# Remodelling a nanobody interface on a carboxymuconolactone decarboxylase-like protein

A cysteine flanked by asparagines sits in a loop of the target, next to helices that carry lysines and glutamates. Around this uncommon polar corner lie a few greasy residues, so a binder here has to satisfy charge, hydrogen bonds and hydrophobic contact together. The target is a carboxymuconolactone decarboxylase-like domain-containing protein from Alphaproteobacteria, and the chain shown may be only one domain of it. The binder is a nanobody, a single antibody domain that reaches its target mainly through three loops, CDR1, CDR2 and CDR3.

Target sequence: MKSSQYDKGIKKRKKVLGIKYVNKTIKNKNIFNEDFQNYIIINCWDKVWNNKFLSDKQKSFNTLCILAATNKWEEFKLHLEGALNNNCNLNELKELFLQISLYCGVPTGNECFKHSLSFFKEKKINIYKEMKES

Starting nanobody: QVQLQESGGGLVEAGGSLRLSCLGSGLISRIRTYGWFRQAPGKEREFVASIKRFSEDTNYADSVKGRFTISRDNAKNTVYLQMSSLKPEDTAVYYCAGLTANKRMVWGQGTQVTVSS

In silico complex, binder last:
């Protein structure tokens, strides 16, 4: 029986990380990884990401900080896309990375900028237009 | 501000195809979702398709699924609506729209699509 926690977690994961990515993870489930994937969906995406006091935007900022501090750069790029989906903008991300640099050191900050610029290039994001202030 | 300008409308025979373009200019960083809406004479404006600016997530109205494709080119700040298998009931003014992070809608001026039988 699929639990309502699983269904809620899948819905939230799709909202944050995108439908295409999540459908790929479902398609790639197998006997070896399915317990881990089910654990993630229920405990991360339902139990934590569906908590109401922190917005999805704030959760994305928090996640990026944690991933940068722990050097999880593949996951950082995944959640960078998620942050853009949660209405984070490039000016806010720049300030976040400056704060990371202060508390985690300049080398960690340098990685944040490097991986993010690589991601923006891959997605053909025009950083000059995106950072234009209103 | 953000400005949206549609192009590509016109007269086409039933069964034909047409591609609409929507050029975004100004403070496009405010837009999170692009969409196409349409309004036939005497009817309310209705949703046609949408695409998120930073992901490949798309949505379509049931009446156009399988016939219309929305796409975008971030480098050109342009959104497209490829329309195929056009029917007379697709005749309408088509509007490009942008939804901001603050849930406000920005609209283009519209482009007329007329499908003759």
């Amino acid at each position: 029986m699929k639990s309502s926690q699983y269904d809620k977690g899948i819905k939230k994961r799709k909202k944050v990380l995108g439908i295409k990515y999540v459908n790929k993870t479902i398609k790639n489930k197998n006997i070896f990884n399915e317990d881990f994937q089910n654990y993630i969906i229920i405990n991360c995406w339902d139990k934590v990401w569906n908590n109401k006091f922190l917005s999805d935007k704030q959760k994305s900022f928090n996640t990026l900080c944690i991933l940068a501090a722990t050097n999880k750069w593949e996951e950082f790029k995944l959640h960078l896309e998620g942050a853009l989906n949660n209405n984070c903008n490039l000016n806010e991300l720049k300030e976040l990375f400056l704060q990371i640099s202060l508390y985690c050191g300049v080398p960690t900050g340098n990685e944040c900028f490097k991986h993010s610029l690589s991601f923006f290039k891959e997605k053909k994001i025009n950083i000059y237009k995106e950072m234009k202030e209103s | 501000q953000v400005q949206l300008q549609e192009s590509g409308g016109g007269l086409v025979e039933a069964g034909g195809s047409l591609r609409l373009s929507c050029l975004g200019s100004g403070l496009i960083s405010r837009i999170r979702t692009y969409g196409w809406f349409r309004q036939a004479p005497g009817k309310e404006r209705e949703f046609v398709a949408s695409i998120k600016r930073f992901s490949e997530d798309t949505n379509y109205a049931d009446s156009v699924k399988g016939r219309f494709t929305i796409s975008r080119d971030n480098a050109k700040n342009t959104v497209y609506l490829q329309m195929s298998s056009l029917k007379p009931e697709d005749t309408a003014v088509y509007y490009c729209a942008g939804l901001t992070a603050n849930k406000r809608m920005v609209w283009g001026q519209g482009t007329q699509v007329t499908v003759s039988s």

Residues are counted straight along each chain, not by an antibody scheme. The structures are computed models, not measured ones. Each effect on binding is likewise a computational call, read from how a structure prediction model scored the interface.

In the starting model, CDR1 of the binder lays Leu27 against target Lys132 and Ser134, and Ser29 against target Glu130. Its Arg32 hydrogen-bonds to both the backbone and the side chain of target Asn87. In CDR2, binder Arg53 forms a salt bridge with target Glu130, Phe54 sits among target Leu84, Ile125 and Glu130, Glu56 pairs with target Lys20, and Asp57 hydrogen-bonds to the backbone of target Ile19. From CDR3, only Ala101 makes steady contact, against Asn87.

Each round makes one or more swaps in the working design, which is replaced only when a variant is predicted to bind better.

## Ser29Arg + Phe54Met

The Ser29Arg + Phe54Met variant is a predicted drop: it binds the target worse. In the working design, Ser29 is a small CDR1 contact to target Glu130, while Phe54 of CDR2 fills the space by Leu84, Ile125 and Glu130. The model places neither replacement with confidence. Arginine's charge could in principle suit Glu130, so charge alone does not settle the matter; the loss of Phe54's aromatic ring may contribute. The swaps came together, and the blame cannot be divided. The starting design stays.

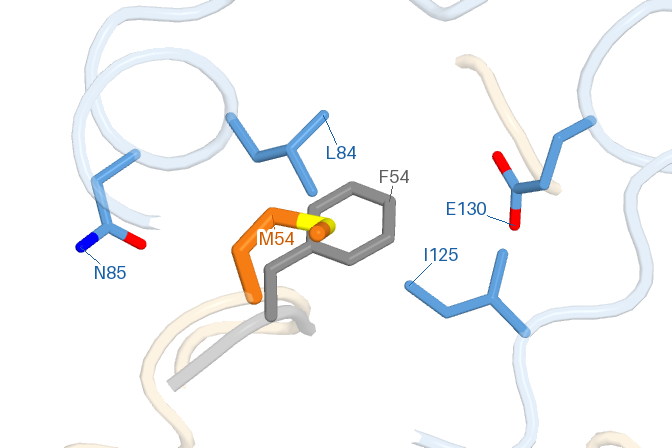
Phe54Met, with the old side chain in gray, the new one in orange and target residues Leu84, Asn85, Ile125 and Glu130 in blue; the variant is laid onto the earlier design's pose. Throughout, dashed lines are the polar contacts of just the one model drawn; the discussion ignores those that don't recur across predictions.

## Ser55Asp

Against the target, the Ser55Asp variant is predicted to perform worse than the working design. Ser55 lies in CDR2, in light contact with target Glu81 and Asn85. Aspartate brings a negative charge close to the like charge of Glu81, and repulsion is a plausible reason for the loss. The new side chain has no reliable modelled position, so this remains an inference. Ser55 is kept.

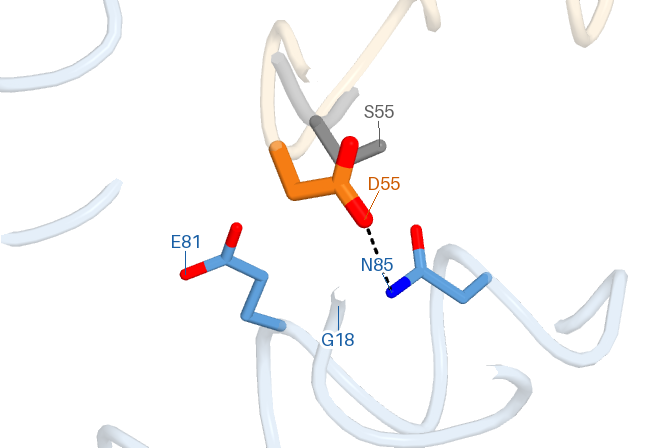
Ser55Asp beside target residues Gly18, Glu81 and Asn85.

## Ser29Glu + Arg32Leu

As long as Ser29Glu + Arg32Leu is included, the binder is expected to underperform the working design. Both positions are in CDR1. Ser29 touches target Glu130, and Arg32 hydrogen-bonds to target Asn87. Glutamate puts an acid near an acid, while leucine cannot make side-chain hydrogen bonds, so either change could plausibly hurt. The model is unsure where both new side chains go, and the pair does not show which matters more. Neither swap is carried forward.

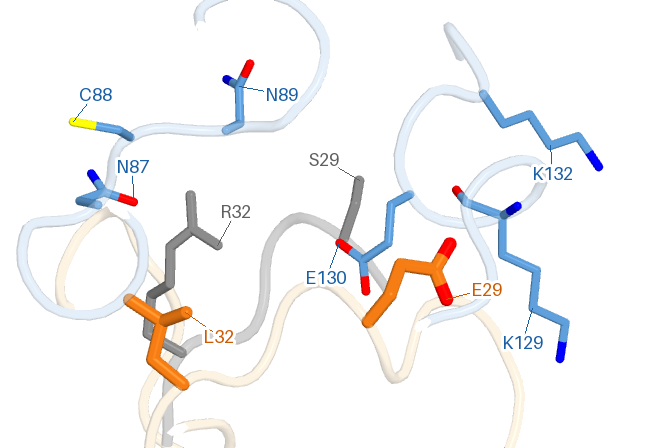
Arg32Leu and Ser29Glu near target residues Asn87, Cys88, Asn89, Lys129, Glu130 and Lys132.

## Ser29Gly + Arg32Tyr

The Ser29Gly + Arg32Tyr variant is a predicted keeper: it binds the target better. Tyr32 still hydrogen-bonds to the backbone of target Asn87, as Arg32 did, but gives up the bond to the Asn87 side chain. In exchange it lies against Cys88 as well as Asn87. Gly29 makes only light contact with Asn89, Lys129 and Glu130. Elsewhere, binder Leu27 gains contact with Glu133, and Glu56 loses its contact with Lys20. A likely reason for the gain is that tyrosine offers an aromatic face along with a polar group, though glycine's share is unknown. Both swaps enter the working design.

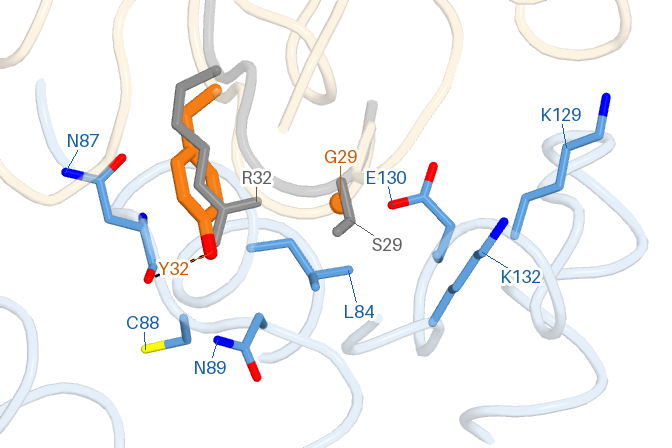
Arg32Tyr and Ser29Gly near target residues Leu84, Asn87, Cys88, Asn89, Lys129, Glu130 and Lys132.

## Ile28Thr + Thr33Val

Against the target, the Ile28Thr + Thr33Val variant is predicted to perform worse than the working design. In CDR1, Ile28 rests against target Lys129, whereas Thr33 has no steady contact with the target. Threonine is smaller and more polar than isoleucine, and valine lacks the hydroxyl of threonine. Neither new side chain is confidently placed, so the contacts do not say which swap costs binding. Ile28 and Thr33 both stay.

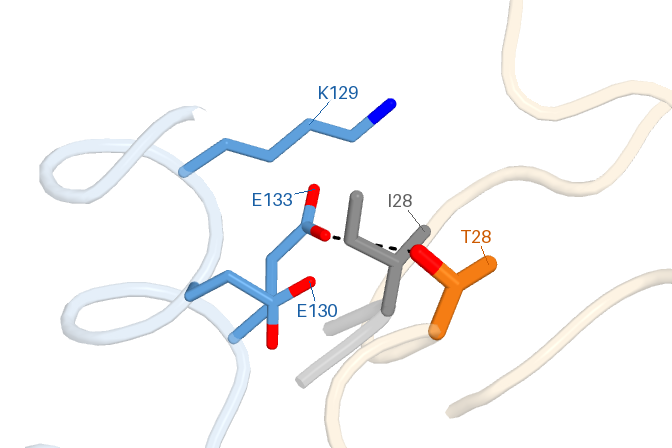
Ile28Thr near target residues Lys129, Glu130 and Glu133.

## Tyr32Arg + Thr100Ile

As long as Tyr32Arg + Thr100Ile is included, the binder is expected to fall far short of the working design. The first swap returns CDR1 position 32 to its original arginine, removing the ring that lies on target Asn87 and Cys88. The second puts a greasy side chain in CDR3, where Thr100 has no steady target contact. Losing the ring may be part of the cost, but both residues are poorly resolved in the model and the swaps are not separated. Tyr32 and Thr100 remain.

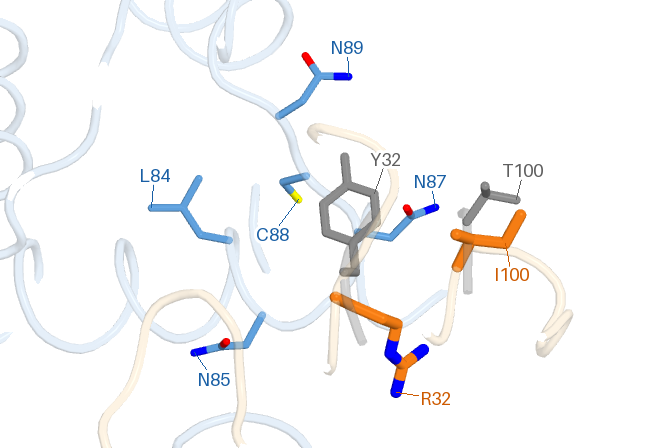
Tyr32Arg and Thr100Ile near target residues Leu84, Asn85, Asn87, Cys88 and Asn89.

## Tyr32Arg + Lys103Gly

The Tyr32Arg + Lys103Gly variant is a predicted drop: it binds the target worse. Here Arg32 is clearly placed. It hydrogen-bonds to the backbone of target Asn87 and Cys88 and to the Asn87 side chain, and it still lies against Asn87. What it lacks is tyrosine's contact with Cys88. Lys103, in CDR3, touches nothing on the target before or after becoming glycine. Extra hydrogen bonds evidently do not guarantee a better prediction, and the contacts do not fully explain this one. The working design is unchanged.

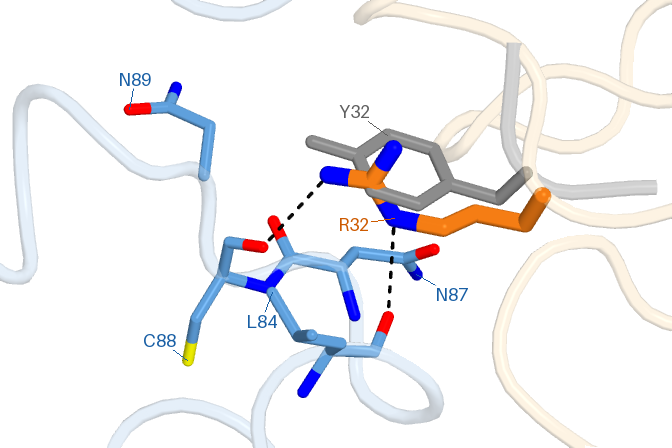
Tyr32Arg near target residues Leu84, Asn87, Cys88 and Asn89.

## Leu27His + Asp57Ser

Against the target, the Leu27His + Asp57Ser variant is predicted to perform far worse than the working design. Leu27, in CDR1, rests against target Lys132, Glu133 and Ser134. Asp57, in CDR2, touches Gly18 and Ile19 and hydrogen-bonds to the Ile19 backbone. Histidine is more polar than leucine, and serine is shorter than aspartate and uncharged, so both established contacts are put at risk. The model gives neither replacement a dependable position, and the loss cannot be assigned to one of them. Leu27 and Asp57 are retained.

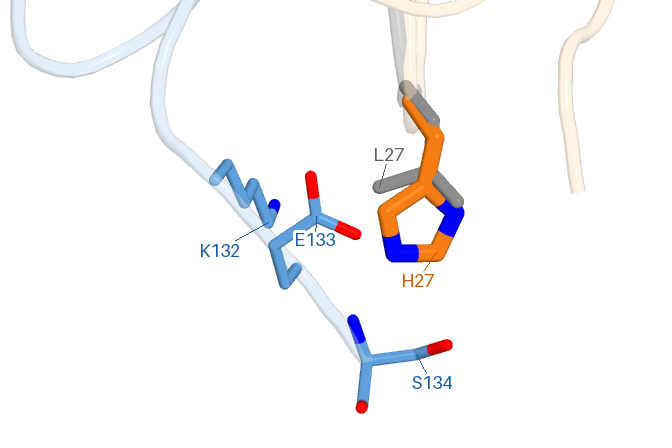
Leu27His near target residues Lys132, Glu133 and Ser134.

## Ile28Thr + Gly29Ala

As long as Ile28Thr + Gly29Ala is included, the binder is expected to outbind the working design. Ile28 gives up its contact with target Lys129, but Thr28 now hydrogen-bonds to Glu133 through its own backbone. Ala29 does the same and also rests against Lys129, Glu130 and Glu133. Nearby, the binder's Gly26 backbone bonds to Lys129, and the Arg30 side chain reaches the backbone of Glu133. Tyr32 adds a bond to the backbone of Cys88, while Leu27 loses touch with Lys132 and Ser134. Alanine's small methyl group probably adds contact without demanding much room, although the pair shares the credit. Both swaps are carried forward.

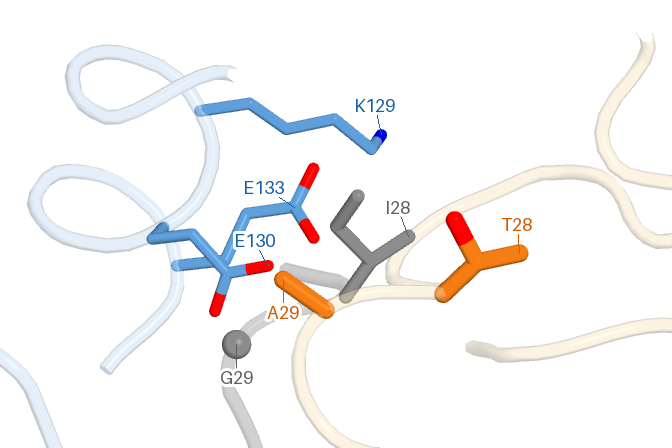
Gly29Ala and Ile28Thr near target residues Lys129, Glu130 and Glu133.

## Tyr32Asn + Arg53Pro

The Tyr32Asn + Arg53Pro variant is a predicted drop, and a large one: it binds the target far worse. Tyr32 has been bonding to the backbone of target Asn87 and Cys88 while lying against both. Arg53, in CDR2, holds a salt bridge with target Glu130. Asparagine has no aromatic ring, and proline has no charge with which to keep that bridge. Either loss could matter, but the pair does not isolate them, and the new side chains are not reliably placed. Both original residues stay.

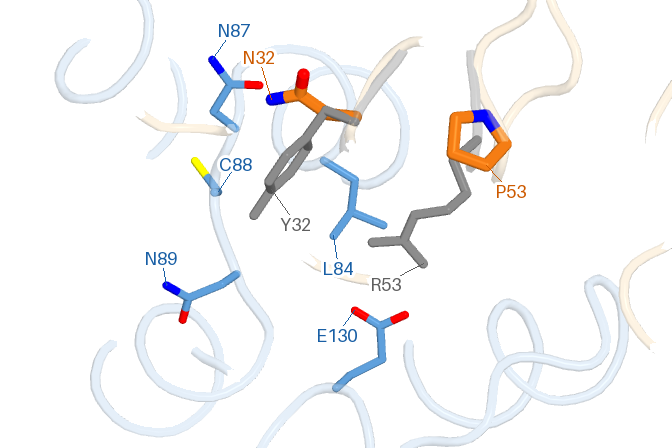
Tyr32Asn and Arg53Pro near target residues Leu84, Asn87, Cys88, Asn89 and Glu130, with the variant laid onto the earlier design's pose.

## Asp57Leu

Against the target, the Asp57Leu variant is predicted to perform far worse than the working design. Leu57 still touches target Gly18 and Ile19, and even adds Lys15, but the hydrogen bonds from Asp57 to the backbone of Ile19 and Lys20 are gone. Binder Tyr32 also loses its bonds to the backbone of Asn87 and Cys88, while Thr28 gains one to Lys129. This swap stands alone, so the cost belongs to position 57. The likely reason is that leucine's greasy contact cannot replace aspartate's polar ones. Asp57 is kept.

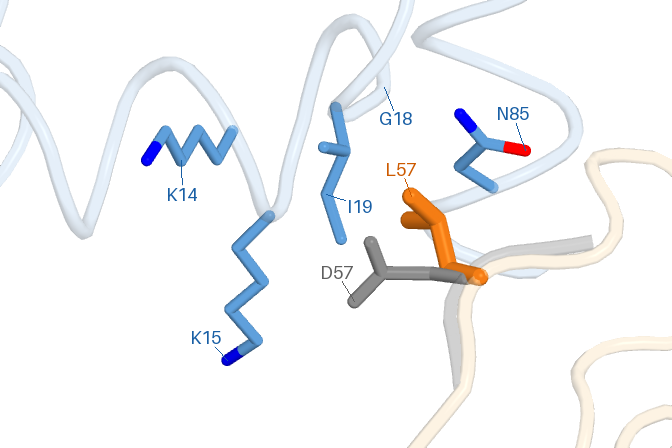
Asp57Leu near target residues Lys14, Lys15, Gly18, Ile19 and Asn85, with the old binder laid onto the new pose.

## Ala29Lys

As long as Ala29Lys is included, the binder is expected to fall far short of the working design. Ala29 sits closely against target Lys129, Glu130 and Glu133, with a backbone hydrogen bond to Glu133. Lysine is much longer and carries a charge. Glutamates nearby might seem to welcome it, but Lys129 is there too, and the space taken by the longer chain may be the greater problem. The model does not settle on a position for it. With only one swap made, the penalty falls on lysine at this site, and Ala29 stays.

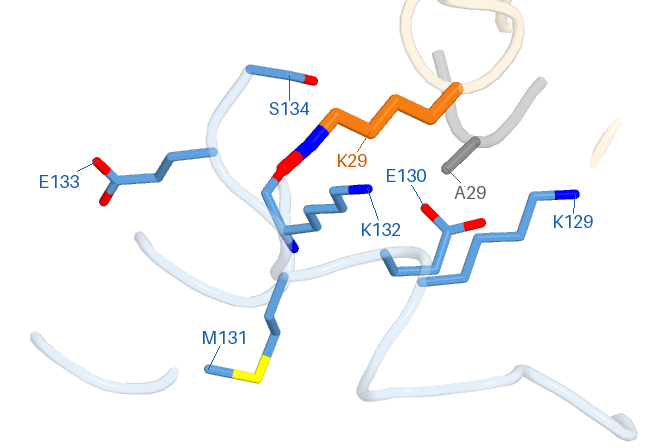
Ala29Lys near target residues Lys129, Glu130, Met131, Lys132, Glu133 and Ser134.

## Thr28Met + Asp57Trp

The Thr28Met + Asp57Trp variant is a predicted drop, again a large one: it binds the target far worse. Thr28 contributes a backbone hydrogen bond to target Glu133, and Asp57 bonds to the backbone of Ile19 and Lys20. Tryptophan is bulky and lacks aspartate's charge, which probably costs the contacts by Ile19. Methionine's part is unclear, since neither new residue is confidently positioned. The working design keeps Thr28 and Asp57.

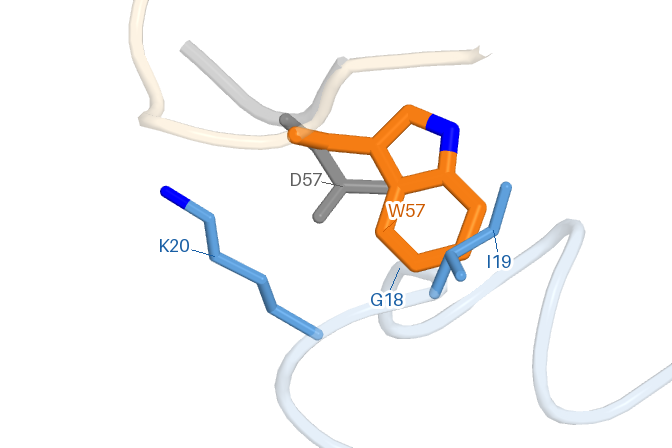
Asp57Trp near target residues Gly18, Ile19 and Lys20, with the variant laid onto the earlier design's pose.

## Leu99Lys + Lys103Gly

Against the target, the Leu99Lys + Lys103Gly variant is predicted to perform better than the working design. Both positions are in CDR3, and neither has a steady target contact before or after the change. Together the swaps remove a greasy side chain and shift a positive charge from position 103 to position 99. The contacts do not explain the gain, nor do they show which swap supplies it. Both are carried forward.

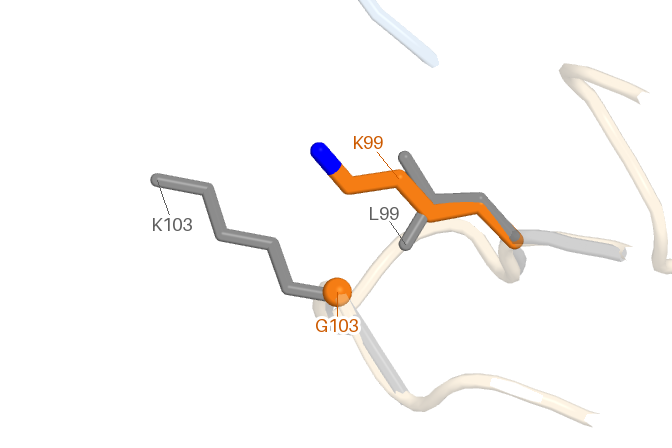
Leu99Lys and Lys103Gly in CDR3, with no target residue close enough to be drawn.

## Asn102Asp

As long as Asn102Asp is included, the binder is expected to track the working design closely. Asn102 is another CDR3 residue without steady target contact, and aspartate in its place finds none either. The swap adds a negative charge at nearly the same size. Its distance from the target probably explains why so little changes. With no predicted gain, Asn102 stays.

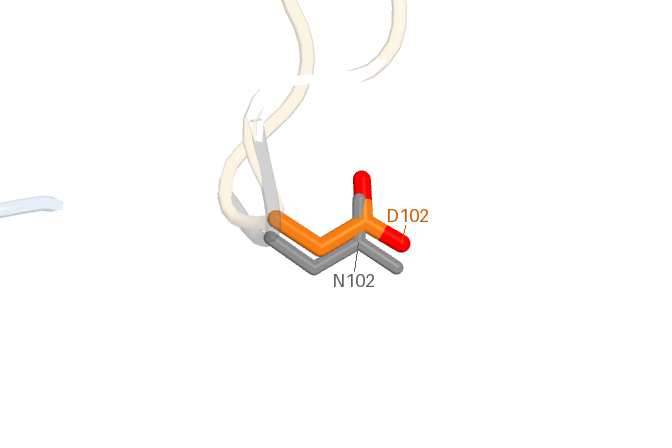
Asn102Asp in CDR3, with no target residue close enough to be drawn.

## Lys52Arg

The Lys52Arg variant is a predicted keeper: it binds the target better. Lys52, in CDR2, only grazes target Lys15 and Asn85, whereas Arg52 hydrogen-bonds to the backbone of both. Binder Ser55 also gains a backbone hydrogen bond to Asn85. Some contact is given up: Tyr32 no longer touches Cys88 closely, and Phe54 moves off Leu90 and Glu130. Arginine keeps lysine's positive charge but has more hydrogen-bonding groups, a likely reason for the gain. The swap is made alone, so the credit is its own, and it enters the working design.

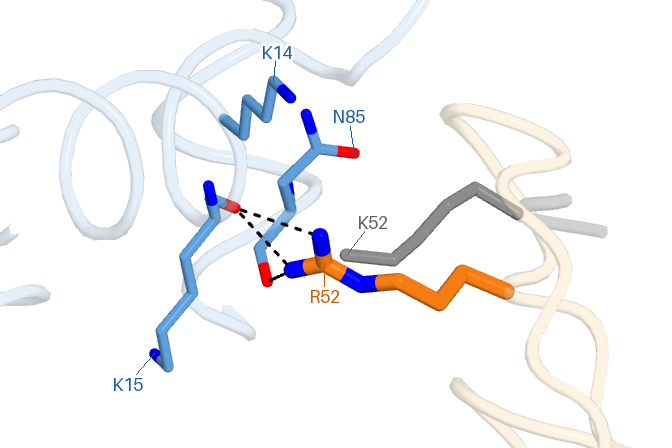
Lys52Arg near target residues Lys14, Lys15 and Asn85.

## The final design

The last working design is also the best overall, and it is predicted to bind far better than the starting nanobody. It carries Ile28Thr, Ser29Ala, Arg32Tyr, Lys52Arg, Leu99Lys and Lys103Gly.

Final nanobody: QVQLQESGGGLVEAGGSLRLSCLGSGLTARIYTYGWFRQAPGKEREFVASIRRFSEDTNYADSVKGRFTISRDNAKNTVYLQMSSLKPEDTAVYYCAGKTANGRMVWGQGTQVTVSS

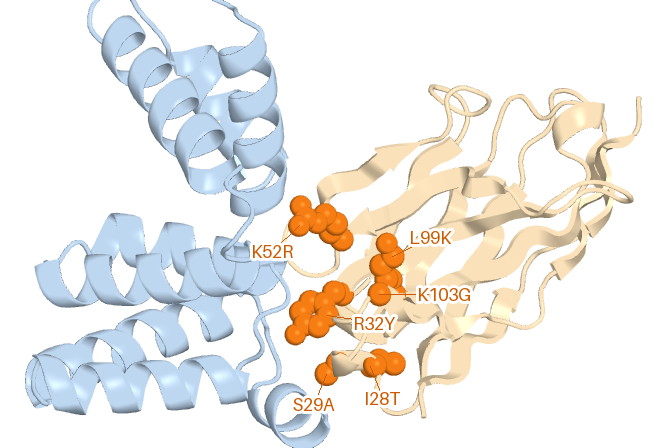
The whole final complex, with the target in pale blue, the binder in pale orange and the side chains that differ from the start as orange spheres.

## What this target wants from a binder

The predictions favor a CDR1 that lies close to target Lys129, Glu130 and Glu133. Position 29 wants a small side chain: alanine is in the best design, and lysine alone is heavily penalized. Arginine and glutamate there also appear in losing variants, though always with a second swap. Threonine at 28 belongs to one losing pair and one winning pair, so its value depends on its company or on its partner's effect. Leucine at 27 is worth keeping, with the caution that histidine was tried only alongside a change at 57.

At position 32, tyrosine is favored beside Asn87 and Cys88. Arginine, leucine and asparagine all do worse there, but never as the only swap.

In CDR2, aspartate at 57 is the firmest requirement. It bonds to the backbone of Ile19, and leucine alone costs a great deal; serine and tryptophan also fail in pairs. Arginine at 52 is favored for reaching the backbone of Lys15 and Asn85. Ser55 should stay small and uncharged near Glu81, since aspartate is predicted to hurt. Arg53, facing Glu130, and Phe54, against Leu84 and Ile125, are sensible to preserve, though their replacements were tested only in company.

CDR3 touches the target mainly through Ala101 at Asn87. Its other positions can still matter, as the unexplained gain from changing 99 and 103 together shows. Above all, the predictions advise against long charged side chains at 29, and against trading Asp57's polar contacts for greasy bulk.